Nanobody mutations against an Erysipelotrichaceae post-transcriptional regulator

The target is a post-transcriptional regulator from Erysipelotrichaceae, possibly just one domain of it: MNQENIVNDKDVRLALTLKTSQLKREQIKNLTYQQVVKTMKEFVWKQKTVRHVHDAINDIMSLQAATVVAYLSYCAIEKGSSMGLDKIEGVMRGDLDE

The starting nanobody, numbered sequentially along its chain, is: EVQLQASGGGLVQPGGSLRLSCAASGIDLSTFTVSWYRQAPGKQREVVATITDSGRTAYQDSVEGRFTISRDMAKNTVYLQMNSLKPEDTAVYFCNALRPRLRAEEYWGQGTQVTVSS

The two are predicted to dock like this:
Amino acid sequence: MNQENIVNDKDVRLALTLKTSQLKREQIKNLTYQQVVKTMKEFVWKQKTVRHVHDAINDIMSLQAATVVAYLSYCAIEKGSSMGLDKIEGVMRGDLDE
Amino acid sequence: EVQLQASGGGLVQPGGSLRLSCAASGIDLSTFTVSWYRQAPGKQREVVATITDSGRTAYQDSVEGRFTISRDMAKNTVYLQMNSLKPEDTAVYFCNALRPRLRAEEYWGQGTQVTVSS
Repeated sequence: MNQENIVNDKDVRLALTLKTSQLKREQIKNLTYQQVVKTMKEFVWKQKTVRHVHDAINDIMSLQAATVVAYLSYCAIEKGSSMGLDKIEGVMRGDLDE
Repeated sequence: EVQLQASGGGLVQPGGSLRLSCAASGIDLSTFTVSWYRQAPGKQREVVATITDSGRTAYQDSVEGRFTISRDMAKNTVYLQMNSLKPEDTAVYFCNALRPRLRAEEYWGQGTQVTVSS
């Protein structure tokens, strides 16, 4: 099973939605559903076979805010962003407009 | 067993300097992105400096020009040189290693306390 098909599962989508809401409430105010999906598909499940919906949900529910910030910051730095780390993180946490 | 050992914290006067070390065992940091985070009492943990696996660096605005992140692959260690320290830099500092291009791995070191006060 590939990561593109697993994220279409009804229960997986619910878990992603709940995790996004949890992380937004606790630490990352501007976090989007797509950013959580990106972190799962591009980092957590990179070169990992996710065979069952149950395992996918367990991975999602284990996701930490610091992991999301670390991976998305890495992506921004490697794209050659001219923004400092606090502006990248602040946008995700809602500390800055945009 | 993989370990990240963060060290180098201490008590220092404003304007002083410290060098933090994040020494790794059980992994080779050359394929990892390493970040320093800090957490002050009552505040959320924030990223301070990052060096990516390709060697690119980025800093929080409040520390840019004062802090320098670097790595020594022979010692498998990442450093944070902190100059011109201010009381607002007081925090527990943590290192994080994240492998971005292969199968996911992420590790955290224990915190090291930095206190800047007169």

All structures and binding effects here come from computational prediction, and none has been measured.

The first mutant is E105W, in CDR3, where the glutamate only grazes the target's F43. Owing to E105W, the complex is predicted to weaken sharply. The mutant cannot be placed on the target reliably, so there are no new contacts to read, and the loss of such a faint one hardly explains the result. The starting sequence remains the working design.

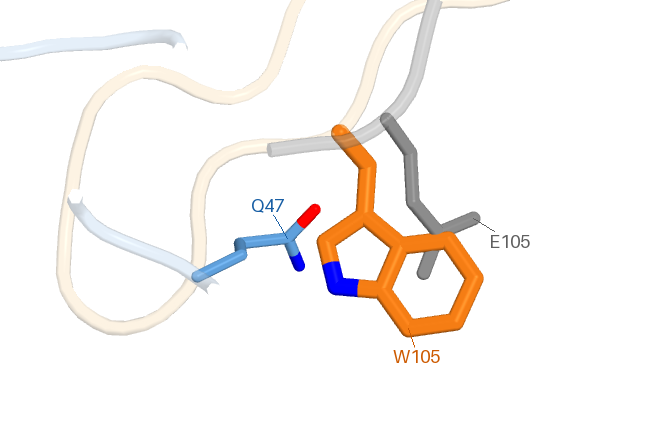
E105W beside the target's Q47, with the old side chain gray, the new one orange and the target blue. Dashes in these pictures mark polar contacts in a single prediction; the text counts only contacts that most of the models share.

Next door is A104M. This CDR3 alanine rests against F43 and V44 on a target helix. I would annotate A104M as strongly affinity-reducing in the prediction. Again no dependable binding geometry emerges. Methionine is hydrophobic enough for these neighbors, so my guess is that it is too long for a spot a methyl group already fills. The alanine stays.

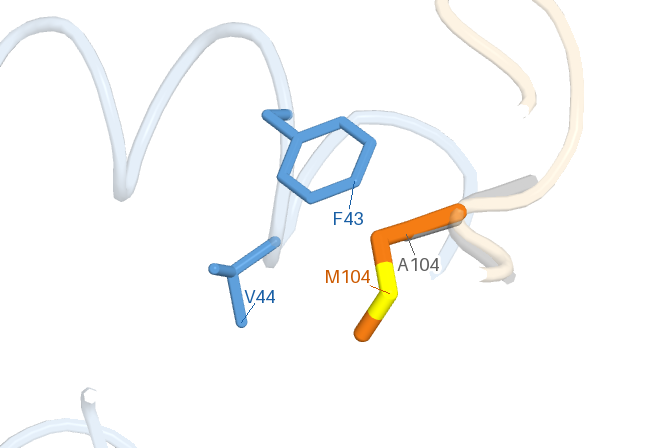
A104M with target residues F43 and V44.

R103Y replaces a CDR3 arginine that lies along Q47, in a target loop, and hydrogen bonds to its backbone. Here's my read on R103Y from the model: probably a large loss in affinity. The complex is too uncertain to inspect, but a rigid aromatic ring would plausibly struggle to reach a backbone carbonyl the way a long, flexible arginine can. The mutation is dropped.

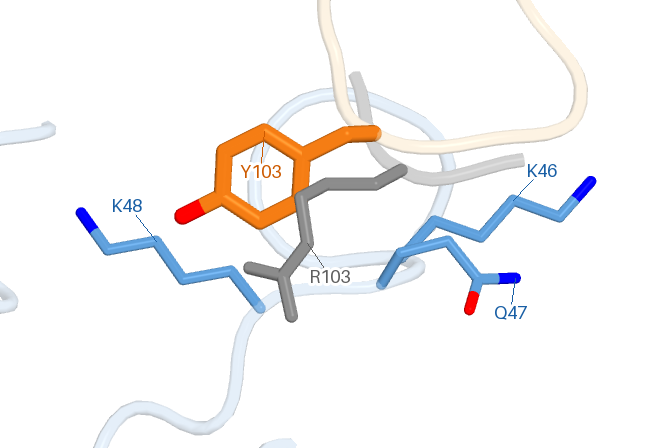
R103Y with target residues K46, Q47 and K48.

T33S/L98I changes two loops at once. In CDR1, T33 touches the target's Y74, while in CDR3, L98 sits against the target's F43, A70 and Y71. The pair appears to improve predicted binding. Both new residues keep the same partners. Elsewhere, binder D53 gains a hydrogen bond to target Y74, and binder P100 loses its backbone hydrogen bond to target K46. Isoleucine may fit the hydrophobic patch better, or serine may give the tyrosine more room, but neither is tested alone. This becomes the working design.

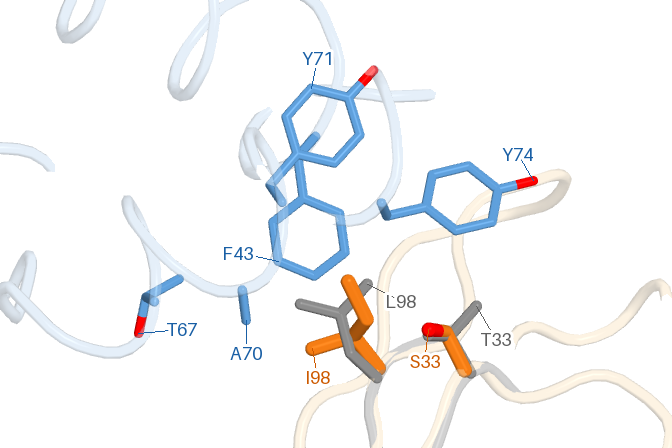
L98I and T33S with target residues F43, T67, A70, Y71 and Y74.

In S54V/L102V, the CDR2 serine starts out hydrogen bonded to the target's E78, and the CDR3 leucine only skims the target's K46 and Q47. The computed effect on binding is very unfavorable, and the model finds no convincing way to seat the mutant. Valine cannot replace the serine's hydrogen bond, and its branching close to the backbone could strain either loop. I can't tell which mutation is responsible, and neither is kept.

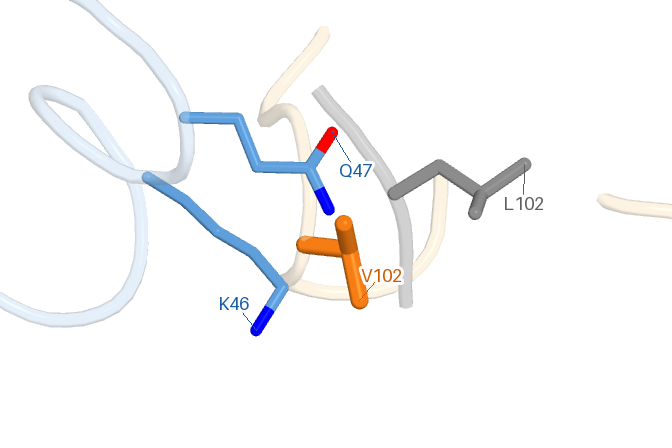
L102V near target residues K46 and Q47, with the mutant laid onto the earlier design's pose.

R56S/R101Q takes out two arginines. R56 in CDR2 leans on the target's I77 and E78, while R101 in CDR3 hydrogen bonds to the target's Y74 and forms a salt bridge with E78. With these two mutations, the modelled complex weakens greatly and has no trustworthy arrangement. Removing both positive charges around an acidic residue is a plausible cause, though their shares can't be separated. Both arginines stay.

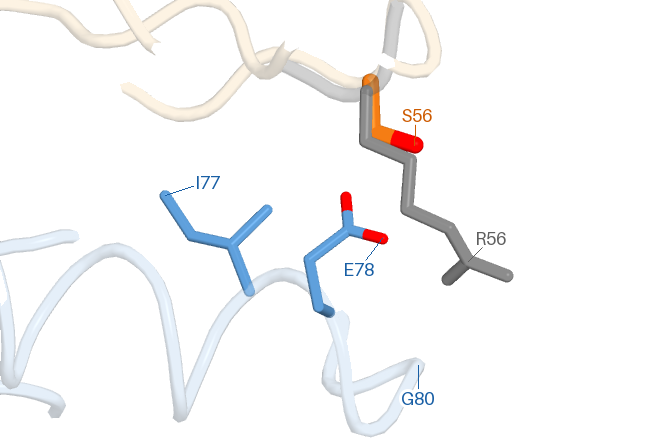
R56S near target residues I77, E78 and G80, with the mutant laid onto the earlier design's pose.

T52H alters a CDR2 threonine that nestles among the target's Y74, I77 and E78 and hydrogen bonds to that glutamate. The predicted annotation for T52H is affinity-reducing, by a wide margin. No reliable complex is obtained. Threonine offers a methyl for packing and a hydroxyl for the carboxylate in very little space, and an imidazole ring is probably too big to do the same. The working design is unchanged.

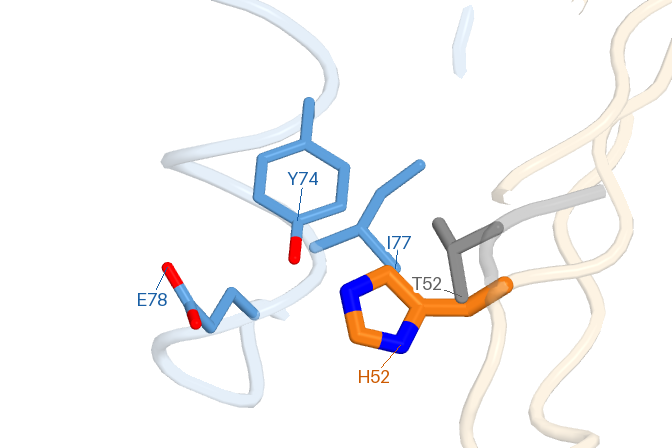
T52H with target residues Y74, I77 and E78.

A58G removes the CDR2 methyl group that contacts the target's I77 and L85. My read of the prediction for A58G: probably a large gain in affinity. Glycine makes only faint contact with those two residues, and binder S33 and D53 lose their contact and hydrogen bond, respectively, with target Y74. The contacts therefore don't explain the gain. Perhaps the methyl was crowding the interface, or glycine lets the backbone settle more comfortably. The working design is now T33S/A58G/L98I.

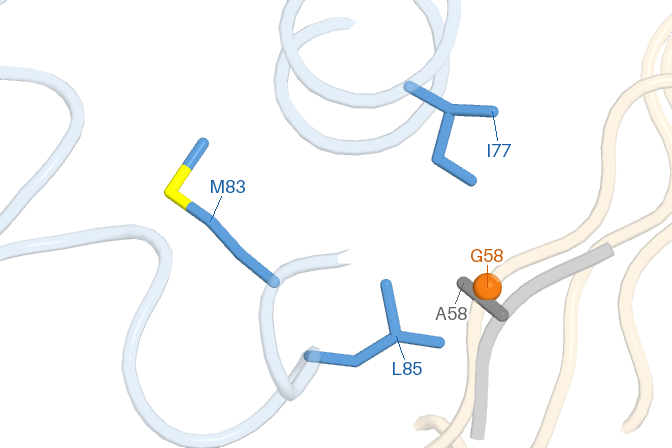
A58G with target residues I77, M83 and L85.

Y59T shrinks the next CDR2 residue, a tyrosine that in the working design just brushes the target's M83 and L85. Y59T appears to have no real effect on predicted binding. Threonine still skims L85, and binder S33 regains contact with target Y74. The aromatic ring seems to contribute little here, but with nothing gained, the tyrosine is retained.

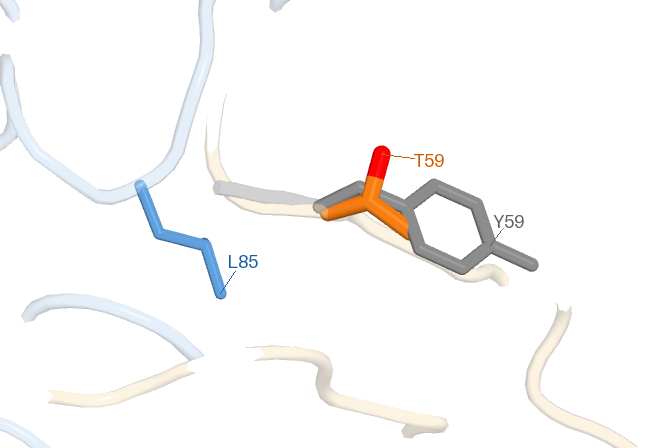
Y59T beside the target's L85.

G58A/L102Y puts the methyl back at 58, where glycine lightly touches the target's I77 and L85, and enlarges the CDR3 leucine at the fringe of the target's K46 and Q47. The modelled effect on binding is unfavorable. A58 sits against I77 and L85 again, binder S33 and D53 recover their interactions with target Y74, and Y102 stays as peripheral as the leucine. Meanwhile, the binder's framework Y37 loses its contact with target A66 and its hydrogen bond to the A70 backbone. That fits the idea that glycine at 58 lets the framework seat better, although L102Y may contribute too. The pair is discarded.

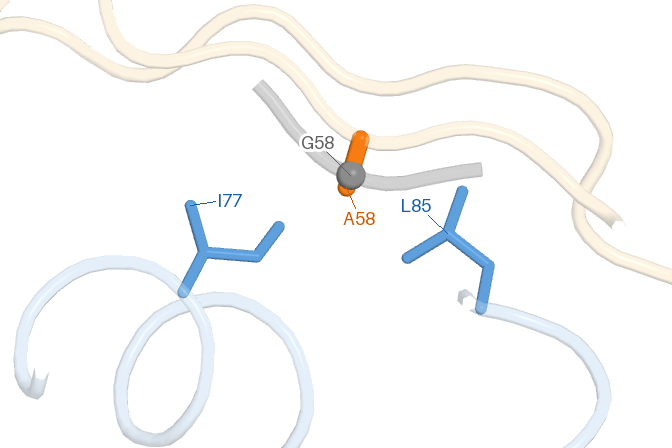
G58A with target residues I77 and L85.

Y59L/P100Q combines a change to the CDR2 tyrosine, marginally in contact with the target's M83 and L85, and one to the CDR3 proline lying against the target's Y74. Owing to this pair, the complex is expected to weaken substantially. L59 only grazes target L85 and D86, but Q100 touches target Y71 and Y74 and hydrogen bonds to Y71 and, through its backbone, K46. Binder L102 also gains a backbone hydrogen bond to target Q47. Against that, binder Y37 comes away from target A66, and binder A104 from target V44. Since 59 tolerates threonine, I suspect that losing proline's rigidity reshapes CDR3 at a cost the new hydrogen bonds don't repay. Neither mutation carries forward.

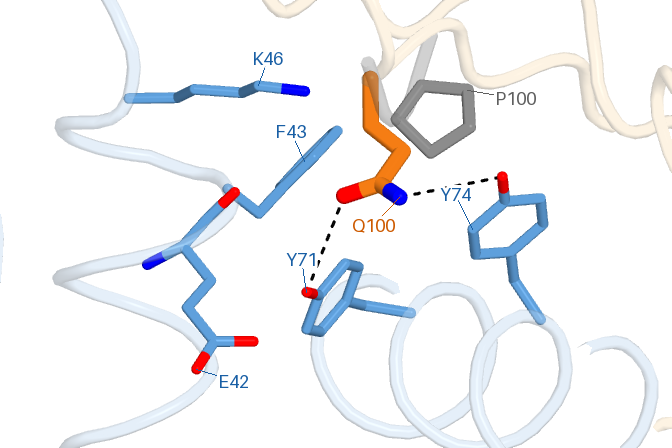
P100Q with target residues E42, F43, K46, Y71 and Y74.

S54L/Y59R swaps two CDR2 residues, the serine hydrogen bonded to the target's E78 and the tyrosine at the edge of the target's M83 and L85. I would label the pair affinity-neutral, as computed. L54 lies against E78 without a hydrogen bond, R59 skims L85, and binder R101 loses both its hydrogen bond to target Y74 and its salt bridge with E78. So those polar links can be given up in this setting, perhaps with other effects compensating, and the lost serine hydrogen bond alone is a doubtful explanation for S54V/L102V. The working design stands.

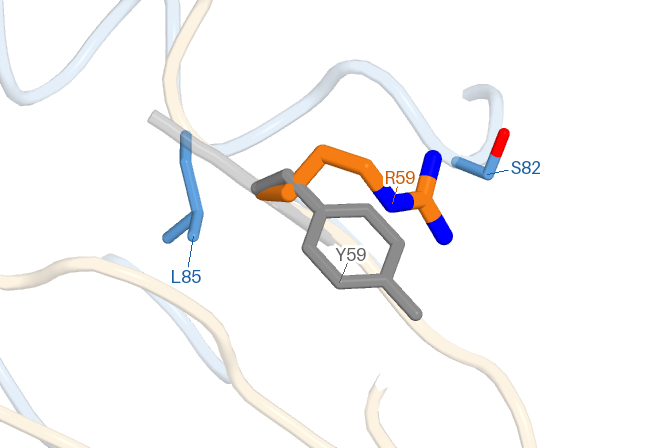
Y59R with target residues S82 and L85.

D53T/R99K replaces a CDR2 aspartate close to the like charge of the target's E78, along with a CDR3 arginine that just reaches the target's F43. Going by the model, my read is a probable large loss in affinity. T53 makes faint contact with target Y74 and E78, and K99 has no consistent partner. Binder S33 regains target Y74, while binder R56 slips off E78. Relieving charge repulsion sounds helpful, but D53 might help position R56, or R99 might support its own loop. The contacts don't settle it, and both original residues stay.

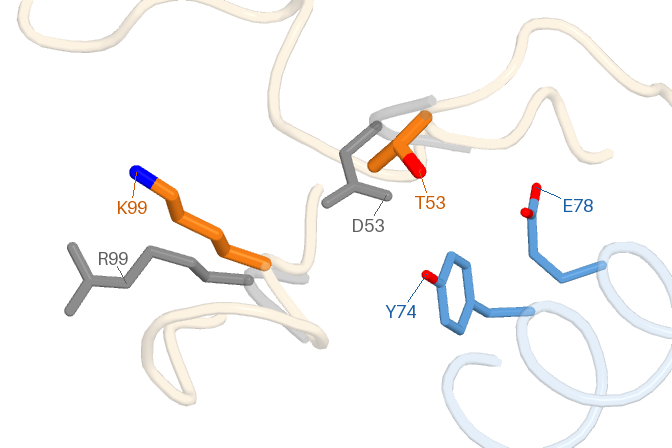
D53T and R99K, shown with target residues Y74 and E78.

E105W comes up again, now on the T33S/A58G/L98I background, where the CDR3 glutamate still only grazes the target's F43. It appears to impair predicted binding severely. This time the complex can be read: tryptophan is no more engaged with F43 than glutamate was, and binder Y37 loses contact with target A66. The big ring seems to add no useful packing and may disturb how the loop and framework sit. E105 stays.

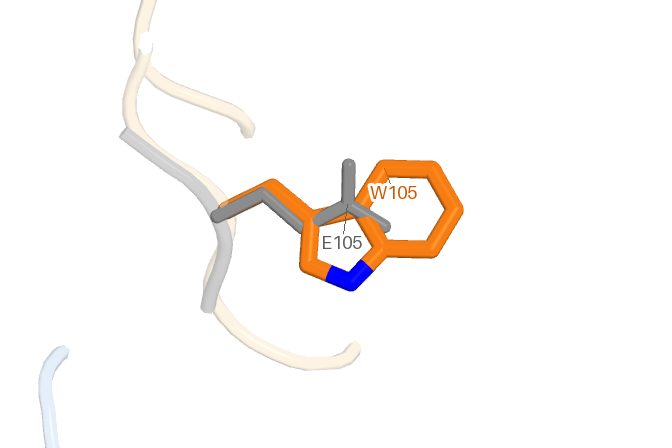
E105W, with no target residue close enough to be drawn.

T50I/I98V adds bulk at the CDR2 threonine touching the target's I77 and trims the CDR3 isoleucine against the target's F43, A70 and Y71. The predicted effect on binding is strongly unfavorable. I50 spreads across target S73, Y74, I77 and L85, and the binder's framework V47 picks up target E89. However, V98 keeps only F43, and binder Y37 loses its hydrogen bond to the target's A70 backbone. An underfilled patch at 98, crowding at 50, or both could account for this. The mutant is set aside.

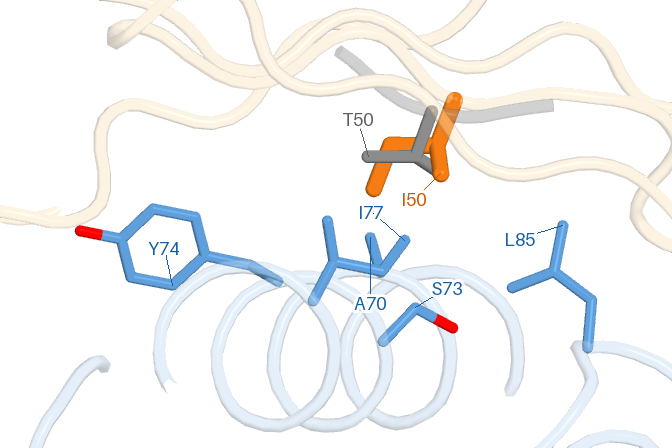
T50I with target residues A70, S73, Y74, I77 and L85.

T50V/R101F changes that same threonine against the target's I77, plus the CDR3 arginine that hydrogen bonds to the target's Y74 and pairs with E78. Owing to these mutations, the computed complex weakens markedly. V50 contacts target I77 and L85, F101 leaves Y74 and E78 for a light touch on target K46 and Q47, and binder A104 loses target V44. Since R101's polar links also vanish in the neutral S54L/Y59R mutant, their loss may not be the whole story. A displaced CDR3 or the missing hydroxyl at 50 could matter as well. Neither mutation is kept.

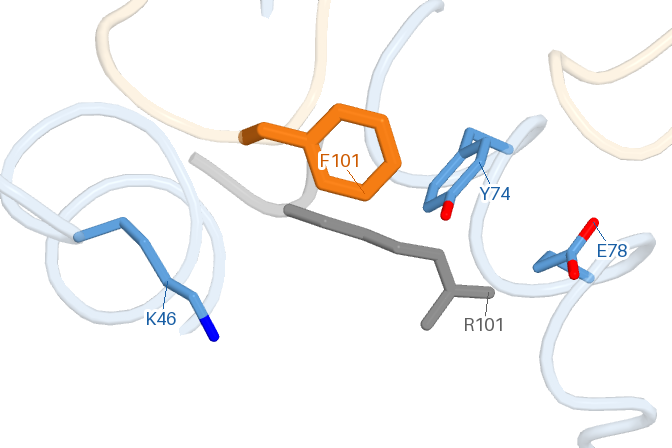
R101F with target residues K46, Y74 and E78.

The best design overall is T33S/A58G/L98I, predicted to bind far better than the start and with a confidently modelled interface: EVQLQASGGGLVQPGGSLRLSCAASGIDLSTFSVSWYRQAPGKQREVVATITDSGRTGYQDSVEGRFTISRDMAKNTVYLQMNSLKPEDTAVYFCNAIRPRLRAEEYWGQGTQVTVSS

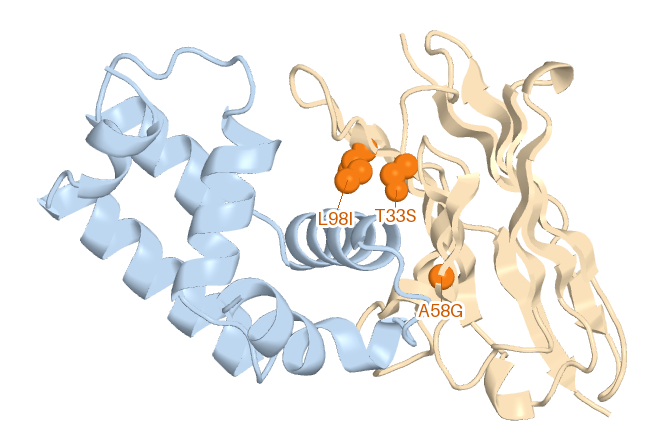
The whole final complex, with the target pale blue, the binder pale orange and the side chains that differ from the start as orange spheres.

So what does this target want? The predictions favor a close fit to its helices, with isoleucine at binder 98 (introduced together with S33) against target F43, A70 and Y71, a small alanine at 104 against F43 and V44, and proline at 100 against Y74. Glycine at 58, facing target I77 and L85, is the clearest single gain. The framework takes part too: Y37 hydrogen bonds to the target backbone at A66 and A70, W108 covers target A66, and V47 meets target V69 and L85.

Around target Y74, I77 and E78, the predictions favor compact threonines at binder 50 and 52 and arginines at 56 and 101, though only 52 is tested alone. Binder R103 suits the backbone of target Q47, and binder E106 hydrogen bonds to target T67. Position 59 looks fairly permissive, and 54 accepts leucine alongside Y59R.

The substitutions to avoid, as modelled, are added bulk at 52 or 104, tyrosine at 103 and tryptophan at 105. Be wary, too, of extra contacts or apparent charge fixes that come at the expense of Y37, R56 or A104, since those mutants all have weaker predicted binding.